Side-chain chemistry of a minibinder against cytidine deaminase

An exposed strand poses a mixed chemical problem: a partner must satisfy its backbone hydrogen bonds while accommodating the greasy and charged side chains around it, all in competition with water. Here the site was such a strand and its neighbouring loops, on a cytidine deaminase from Alphaproteobacteria. All structures and binding effects described here were computed, and none was measured.

Target sequence: MDEAVIGKLTQHALAARNNAYAPYSHFQVGAALITDDGQVFSGCNVENAAYPEGVCAEAGAISAMVSAGGSRVIETITIAGKGLIPCLPCGGCRQKIREFATERTCVLVVDENGEQLFKDSLHSILPFSFGPENLETSNQKEQAE

Starting binder: GPHVVVEGEPDASSYRVTPTLKKLDDQGNYLARVKIENPDGNSMVFNYKVKEGEPWEKTIVWRGHSWRARLQ

Computed backbone of the complex, before any changes:
Amino acid sequence: MDEAVIGKLTQHALAARNNAYAPYSHFQVGAALITDDGQVFSGCNVENAAYPEGVCAEAGAISAMVSAGGSRVIETITIAGKGLIPCLPCGGCRQKIREFATERTCVLVVDENGEQLFKDSLHSILPFSFGPENLETSNQKEQAE
Amino acid sequence: GPHVVVEGEPDASSYRVTPTLKKLDDQGNYLARVKIENPDGNSMVFNYKVKEGEPWEKTIVWRGHSWRARLQ
Repeated sequence: MDEAVIGKLTQHALAARNNAYAPYSHFQVGAALITDDGQVFSGCNVENAAYPEGVCAEAGAISAMVSAGGSRVIETITIAGKGLIPCLPCGGCRQKIREFATERTCVLVVDENGEQLFKDSLHSILPFSFGPENLETSNQKEQAE
Repeated sequence: GPHVVVEGEPDASSYRVTPTLKKLDDQGNYLARVKIENPDGNSMVFNYKVKEGEPWEKTIVWRGHSWRARLQ
């Protein structure tokens, strides 16, 4: 993957992280994704006093991508967190990314200084996943009339 | 001086393993950082707090392979 693209995604993810609404955990997360046609979208976590109603940074970036009406194929998504442990997407967010992923979709994780802590495919962190192909007509048994 | 030694299984010989050790304080605490990279450019960083003079060993499992890290 092009170093310039990695740098751009890192900068967008860190910028989004700075705007995160995390008054309860104080753990800000940003995300930036690039589509296969080269468009960049970002998002940040938005916490809620009712904790289950929080929205992850990755979901925010995906929402921006879909709202723009262009390509929905994620080539790479970069997550920016804090600390020594890579801020990998939670299981729910992995499934959200999976909806728009290919076998080659890459997940990058950086720390608060932009240092890369993780690089692997979405497939490697969400193996044997349920996906859109499970619901295609080609995956349906012949129906009785 | 102290350093981290990492030994992988033979089937992981194509992986690049870069251990480092960084002093955290004057009380003998160190950060042991193990970066593992595969030939396809995938990578993960494993961090451990270790103390000089104490035996330390960890088994690292990633992508179906395992490594053993020790403080020496």

The 72-residue binder paired its fourth strand with the target, S43 and V45 making backbone hydrogen bonds to target K119 and L117, respectively. Residues numbered above 72 always belong to the target here, and the rest to the binder. Each variant was built on and compared with the working design, the best up to that point.

1. L31I+S43R+V45E changed both of those pairing residues, along with L31, which lay against target L84. S43 had also hydrogen-bonded to Q116, and V45 had rested on L117. Predicted binding worsened, and the starting design stayed. No reliable pose emerged, so contacts could not explain the loss, although a carboxylate beside L117 was a plausible liability.

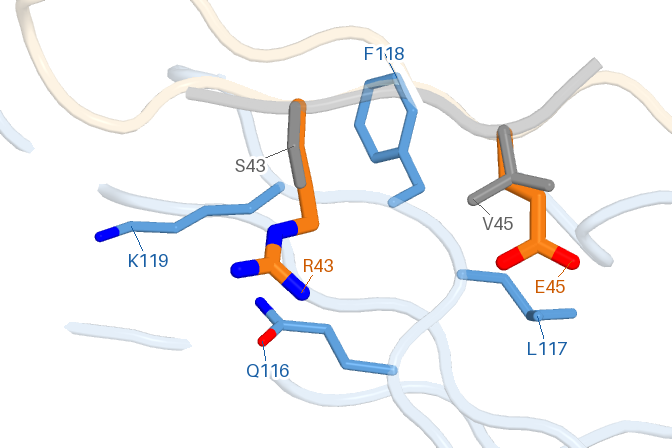
S43R and V45E are shown near target Q116, L117 and K119, with old side chains gray, new ones orange and target residues blue. These views use one predicted model apiece and draw its polar contacts as dashes; the text follows the consensus of the predictions, so the two can differ.

2. N47R replaced an asparagine that touched target L84 and hydrogen-bonded to its backbone. The computed effect was strongly favorable, and the mutation entered the working design. Arginine formed salt bridges with D111 and E115, hydrogen-bonded to the G83 backbone, and lay against L84 and L117. Its long stem and charged tip probably suited a patch where leucines adjoined acids.

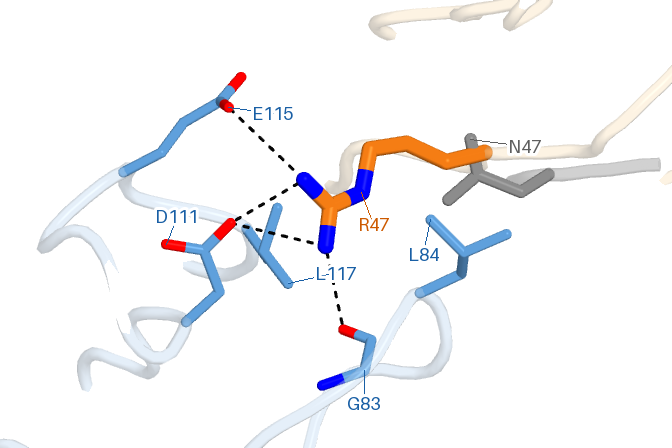
N47R is shown among target G83, L84, D111, E115 and L117.

3. N42D+M44Q altered an asparagine resting on target D120 and a methionine touching P86 and F118. I read the prediction as a large loss for binding, and the pair was dropped. The binder could not be placed with confidence. Repulsion from D120 or a polar amide beside F118 could each have contributed.

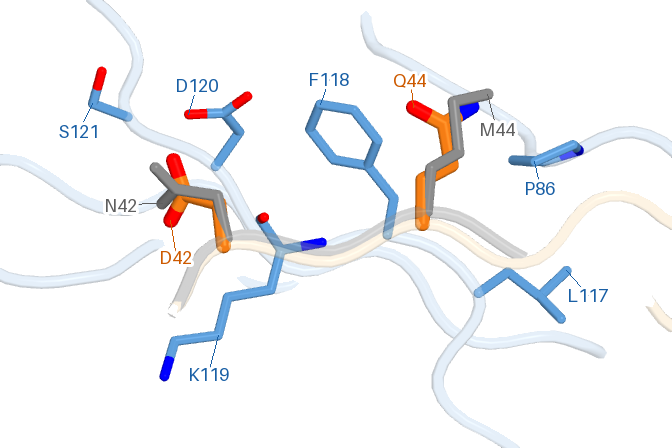
M44Q and N42D are laid onto the earlier pose, near target P86, F118 and D120.

4. R47L put leucine in place of the arginine that reached target G83, L84, L117 and the acids D111 and E115. With it included, the binder was expected to fall far short of the working design, so arginine stayed. There was no dependable pose, but this single mutation suggested that hydrophobic character alone was insufficient here.

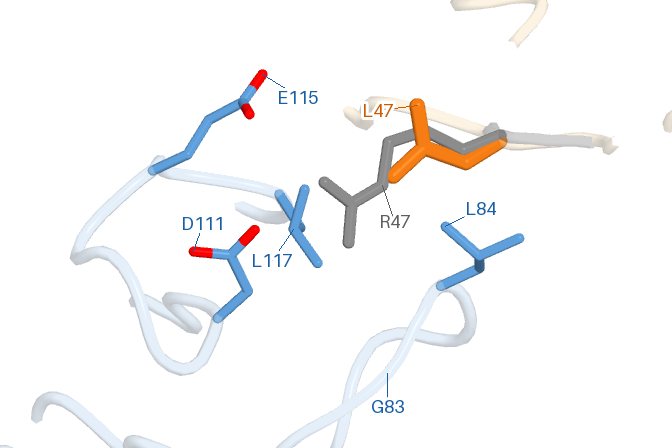
R47L is laid onto the earlier pose, beside target L84, D111, E115 and L117.

5. Q27K+M44L+R47K changed a loop residue with no steady target contact, the methionine on P86 and F118, and the arginine bridging D111 and E115. Modelled binding improved, and all three were carried forward. K27 still had no steady partner, L44 touched F118, and K47 kept both salt bridges while pairing backbone to backbone with L84. Elsewhere, binder F46 met P86, W62 hydrogen-bonded to D120, and R63 settled against D120. The binder may have seated better overall, but no single mutation could be credited.

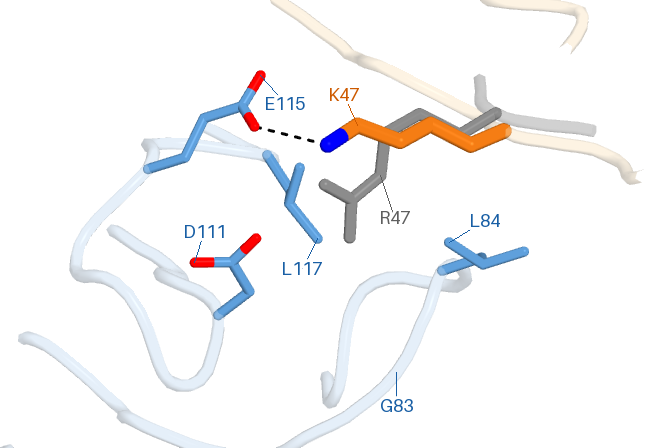
R47K is shown with target G83, L84, D111, E115 and L117.

6. V45Y enlarged the valine that lay against target L117 and paired with its backbone. The predicted effect was unfavorable, and valine was retained. Tyrosine preserved both interactions, but a salt bridge from binder R33 to E115 disappeared. The bulky ring may have disturbed its neighbours.

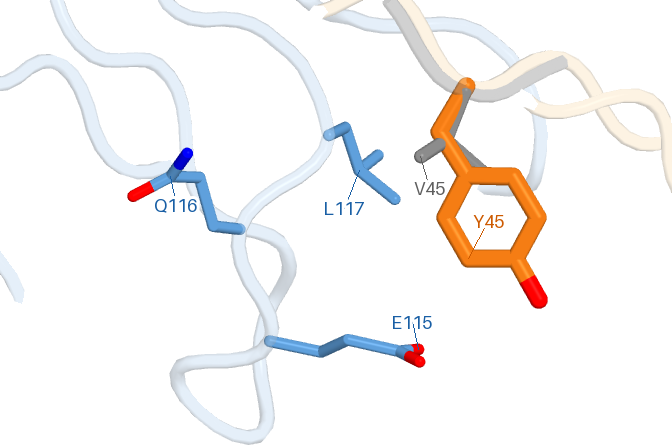
V45Y is shown beside target E115, Q116 and L117.

7. R33H+L44W+K47L replaced the arginine paired with target E115, the leucine on F118, and the lysine bridging D111 and E115. As I read the model, this was a heavy loss for binding, and none was kept. W44 reached L88 as well as F118, but H33 had no steady contact, L47 merely rested on L84, and F46 left P86. Losing the salt bridges to both acids probably outweighed any added packing.

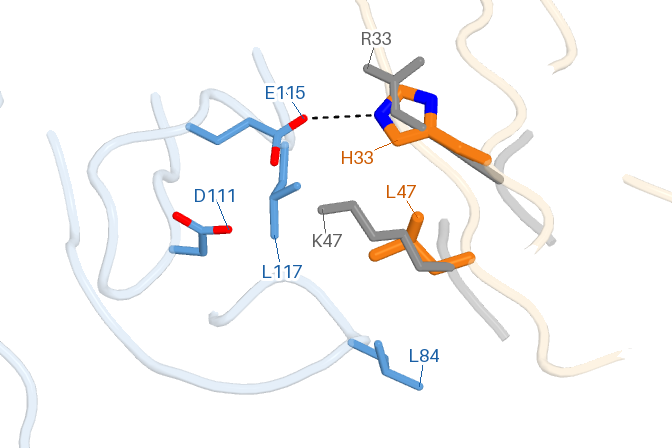
K47L and R33H are shown with target L84, D111, E115 and L117.

8. G41I+L44Y+K47L changed a glycine that grazed target K119, again together with the leucine on F118 and the acid-bridging lysine. This binder was expected to underperform the working design and was set aside. I41 only brushed K119 and D120, Y44 touched P86 and F118, and L47 touched L84 and L117. The salt bridges from positions 33 and 47 vanished, as did the packing of L31 and F46. Lost charge pairing again seemed a likely cause, though the contacts did not settle why the penalty was milder than in variant 7.

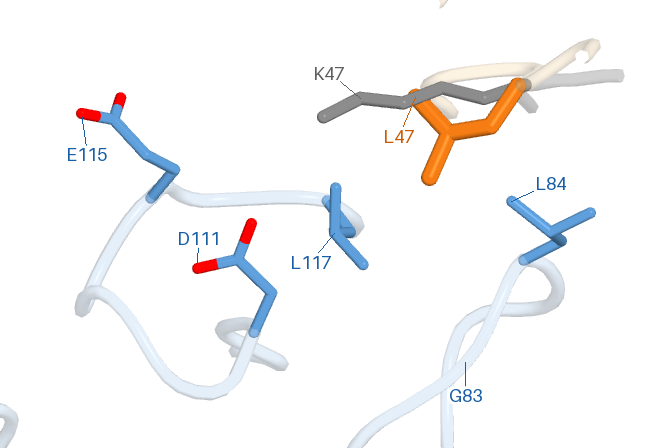
K47L is shown near target G83, L84, D111, E115 and L117.

9. L44M+K47P exchanged the leucine on target F118 and the lysine that engaged D111, E115 and the L84 backbone. Predicted binding worsened sharply, leaving the working design unchanged. M44 still met F118, and P47 lay against L84, I85 and P86, while R33, F46 and W62 lost contacts. Proline, lacking both a charge and a backbone NH, was the likelier culprit, since methionine had served in earlier working designs.

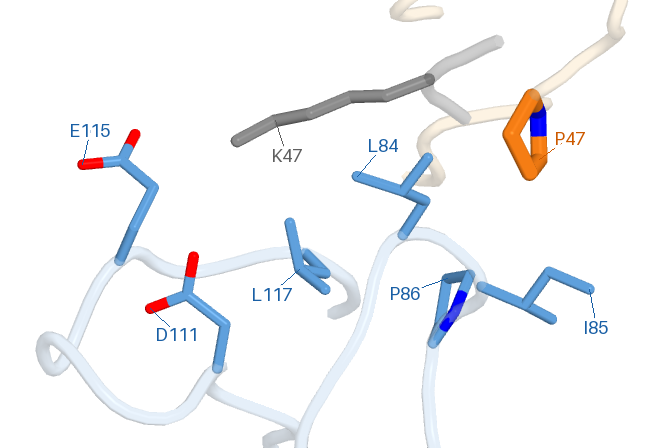
K47P is shown with target L84, I85, P86, D111 and E115.

10. V45S+W62Y altered the valine on target L117 and the tryptophan hydrogen-bonded to D120. The computed effect on binding was unfavorable, and neither was adopted. Both new residues kept the old interactions, although R63 stopped packing against D120. Serine may have covered L117 less well, but its effect could not be separated from that of the tyrosine.

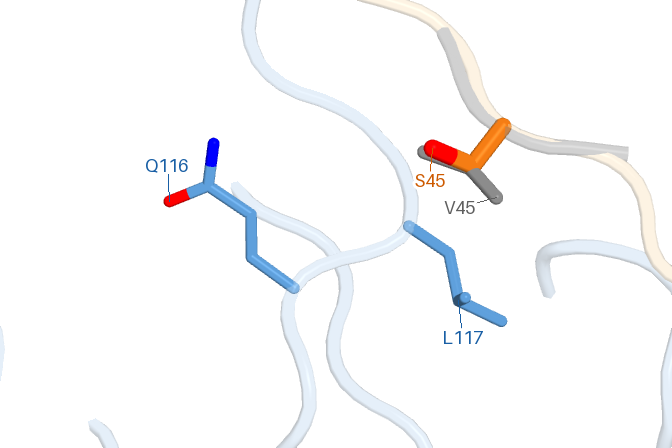
V45S is shown beside target Q116 and L117.

11. F46R+K47R replaced the phenylalanine on target P86 and the lysine engaging L84, D111 and E115. I took the prediction as a gain for binding, and both joined the working design. R46 still lay on P86. R47 kept the salt bridges, hydrogen-bonded to the backbones of G83 and L84, and touched L117 as well as L84. Its broad guanidinium group may have satisfied more partners than lysine could, though neither mutation was tested alone.

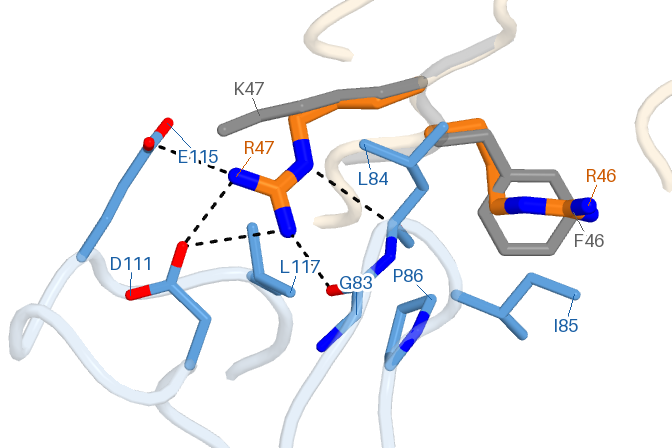
K47R and F46R are shown among target G83, L84, P86, D111 and E115.

12. N42R+S43W changed the asparagine on target D120 and the serine bonded to Q116 and the K119 backbone. With both included, the binder was expected to track the working design closely, and they were not kept. R42 touched K119 and D120, W43 kept the backbone pairing and spread over Q116, F118 and K119, and the G41 backbone gained a hydrogen bond to K119. These additions may only have offset the lost hydrogen bond to Q116.

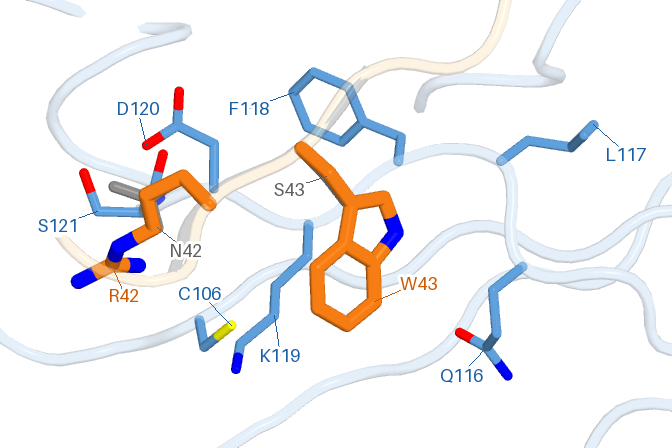
S43W and N42R are shown along target Q116, F118, K119 and D120.

13. R46F+R47P restored phenylalanine over target P86 and removed the arginine that bonded to G83, L84 and both acids. Modelled binding worsened greatly, so both arginines remained. No trustworthy pose was found. Because phenylalanine had been tolerated before, suspicion again fell on proline, which fits poorly within a strand.

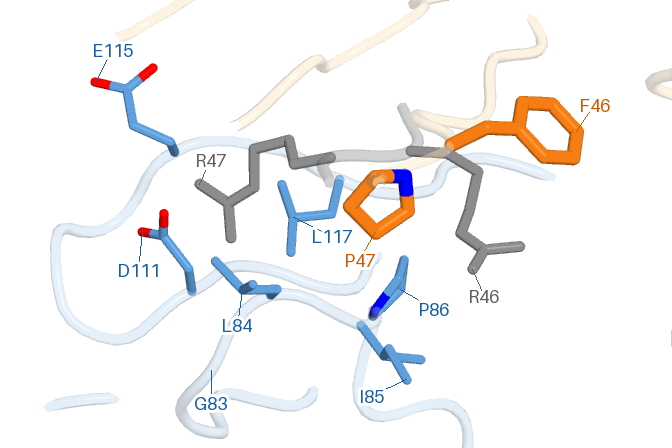
R47P and R46F are shown near target L84, P86, D111 and E115.

14. R47M swapped that same arginine, with its salt bridges and hydrogen bonds, for a long uncharged side chain. The predicted effect was unfavorable, and arginine stayed. Methionine still lay against target L84 and L117, but the polar interactions were gone, along with the bridge from R33 to E115. With the packing partners preserved, this pointed to the value of the charged tip.

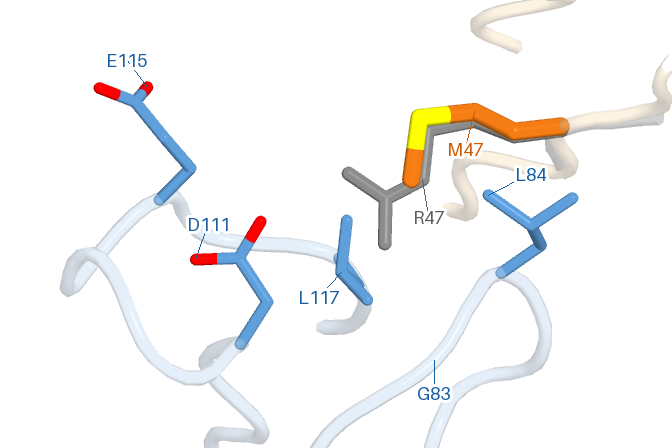
R47M is shown with target G83, L84, D111, E115 and L117.

15. V45N+Y48L changed the valine on target L117 and a tyrosine that only skimmed L84. To my reading, the model showed a large loss for binding, and the pair was discarded. N45 kept the L117 interactions and added a hydrogen bond to E115, L48 had no steady contact, and R47 lost its bond to the L84 backbone. A polar amide against L117 may have been costly, or Y48 may have supported the binder's strand.

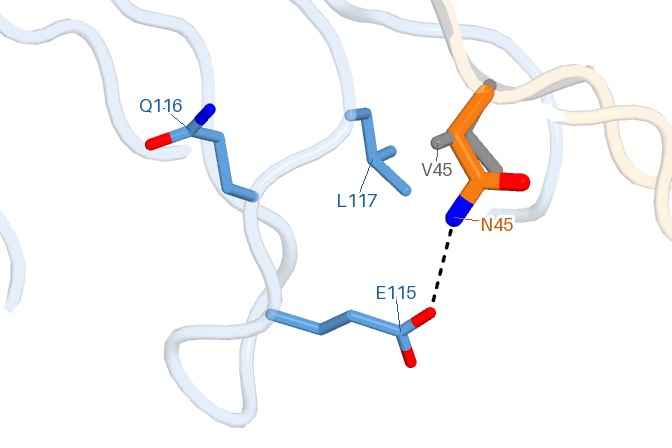
V45N is shown beside target E115, Q116 and L117.

16. V45A+R47D+R63N replaced the valine on target L117, the arginine bridging D111 and E115, and the loop arginine paired with D120. A binder carrying these was expected to lag far behind the working design, which stood. No pose was reliable. An aspartate facing two acids probably caused repulsion, perhaps compounded by reduced packing and the loss of a positive partner for D120.

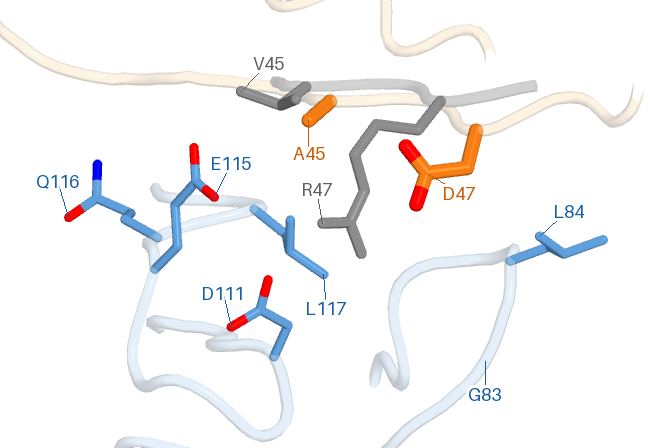
R47D and V45A are shown near target L84, D111, E115 and L117.

17. R46E reversed the charge of the residue resting on target P86. Predicted binding held about level, and R46 was retained. Glutamate touched I85 instead, while L44 picked up P86 and R47 paired with the L84 backbone. Positive charge at position 46 therefore appeared dispensable.

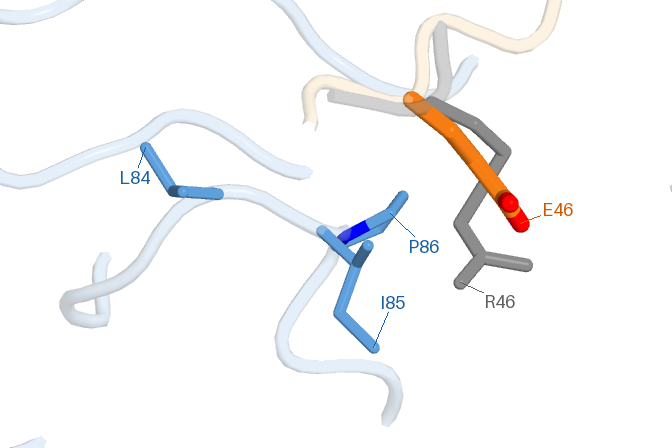
R46E is shown beside target L84, I85 and P86.

18. N42H substituted histidine for the asparagine against target D120. The computed effect was neutral, and asparagine stayed. Histidine made the same contact, suggesting that either polar side chain could fill this place.

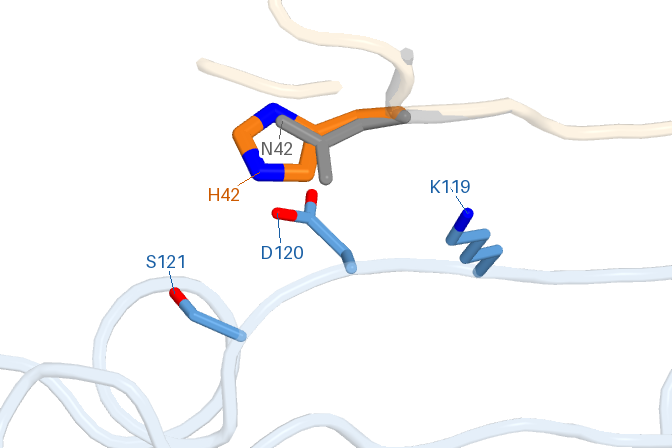
N42H is shown with target K119, D120 and S121.

19. K49A+R63E shortened a lysine lying on target L84 and reversed the charge of the arginine paired with D120. I read the prediction as a severe loss for binding, and neither was taken up. The complex could not be modelled confidently. Repulsion between E63 and D120 was a plausible cause, but lost packing from K49 could also have mattered.

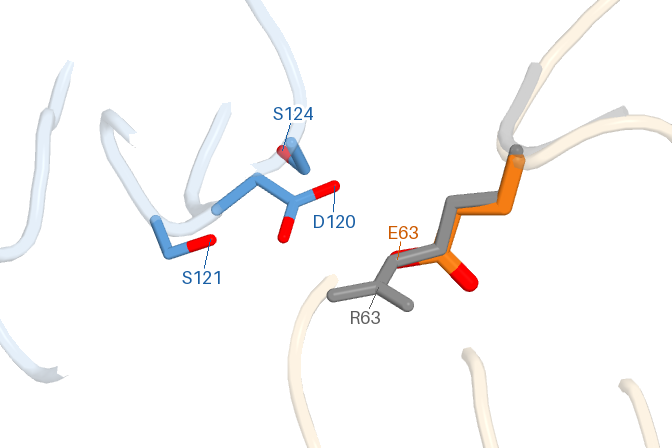
R63E is laid onto the earlier pose, near target D120, S121 and S124.

The best design overall was variant 11, which differed from the start by Q27K+M44L+F46R+N47R. It was predicted to bind far better than the start, with a confidently modelled interface.

Final binder: GPHVVVEGEPDASSYRVTPTLKKLDDKGNYLARVKIENPDGNSLVRRYKVKEGEPWEKTIVWRGHSWRARLQ

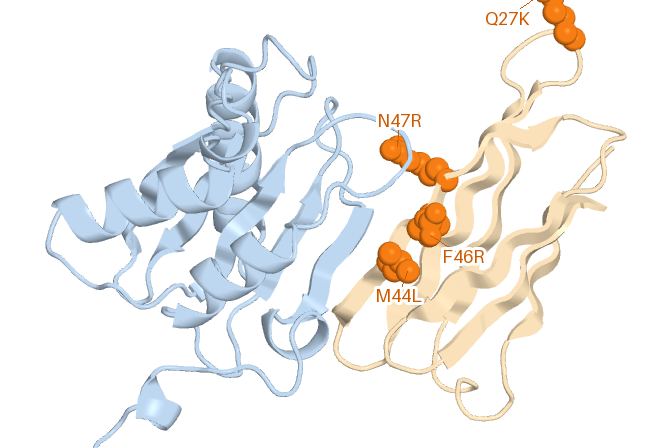
The final complex is shown with the target pale blue, the binder pale orange and side chains that differ from the start as orange spheres.

The predictions favored a binder strand paired with target L117 and K119 through positions 45 and 43, and above all a long, positively charged side chain at position 47. Arginine or lysine there reached target D111 and E115 while lying against L84, and every variant with leucine, methionine, proline or aspartate in that place fared worse. The best design also had compact hydrophobic residues on the target strand, valine at 45 against L117 and leucine at 44 against F118. Around these, binder R33 paired with E115, W62 and R63 engaged D120, and L31 and K49 covered L84, although their individual worth was never isolated.

Binder positions 42 and 46 were more permissive, and extra contacts from large residues at 42 and 43 brought no predicted gain. The models argued against tyrosine at 45 and, less directly because the mutations came in groups, against polar residues at 45, glutamine at 44, and acidic side chains facing the target's acids.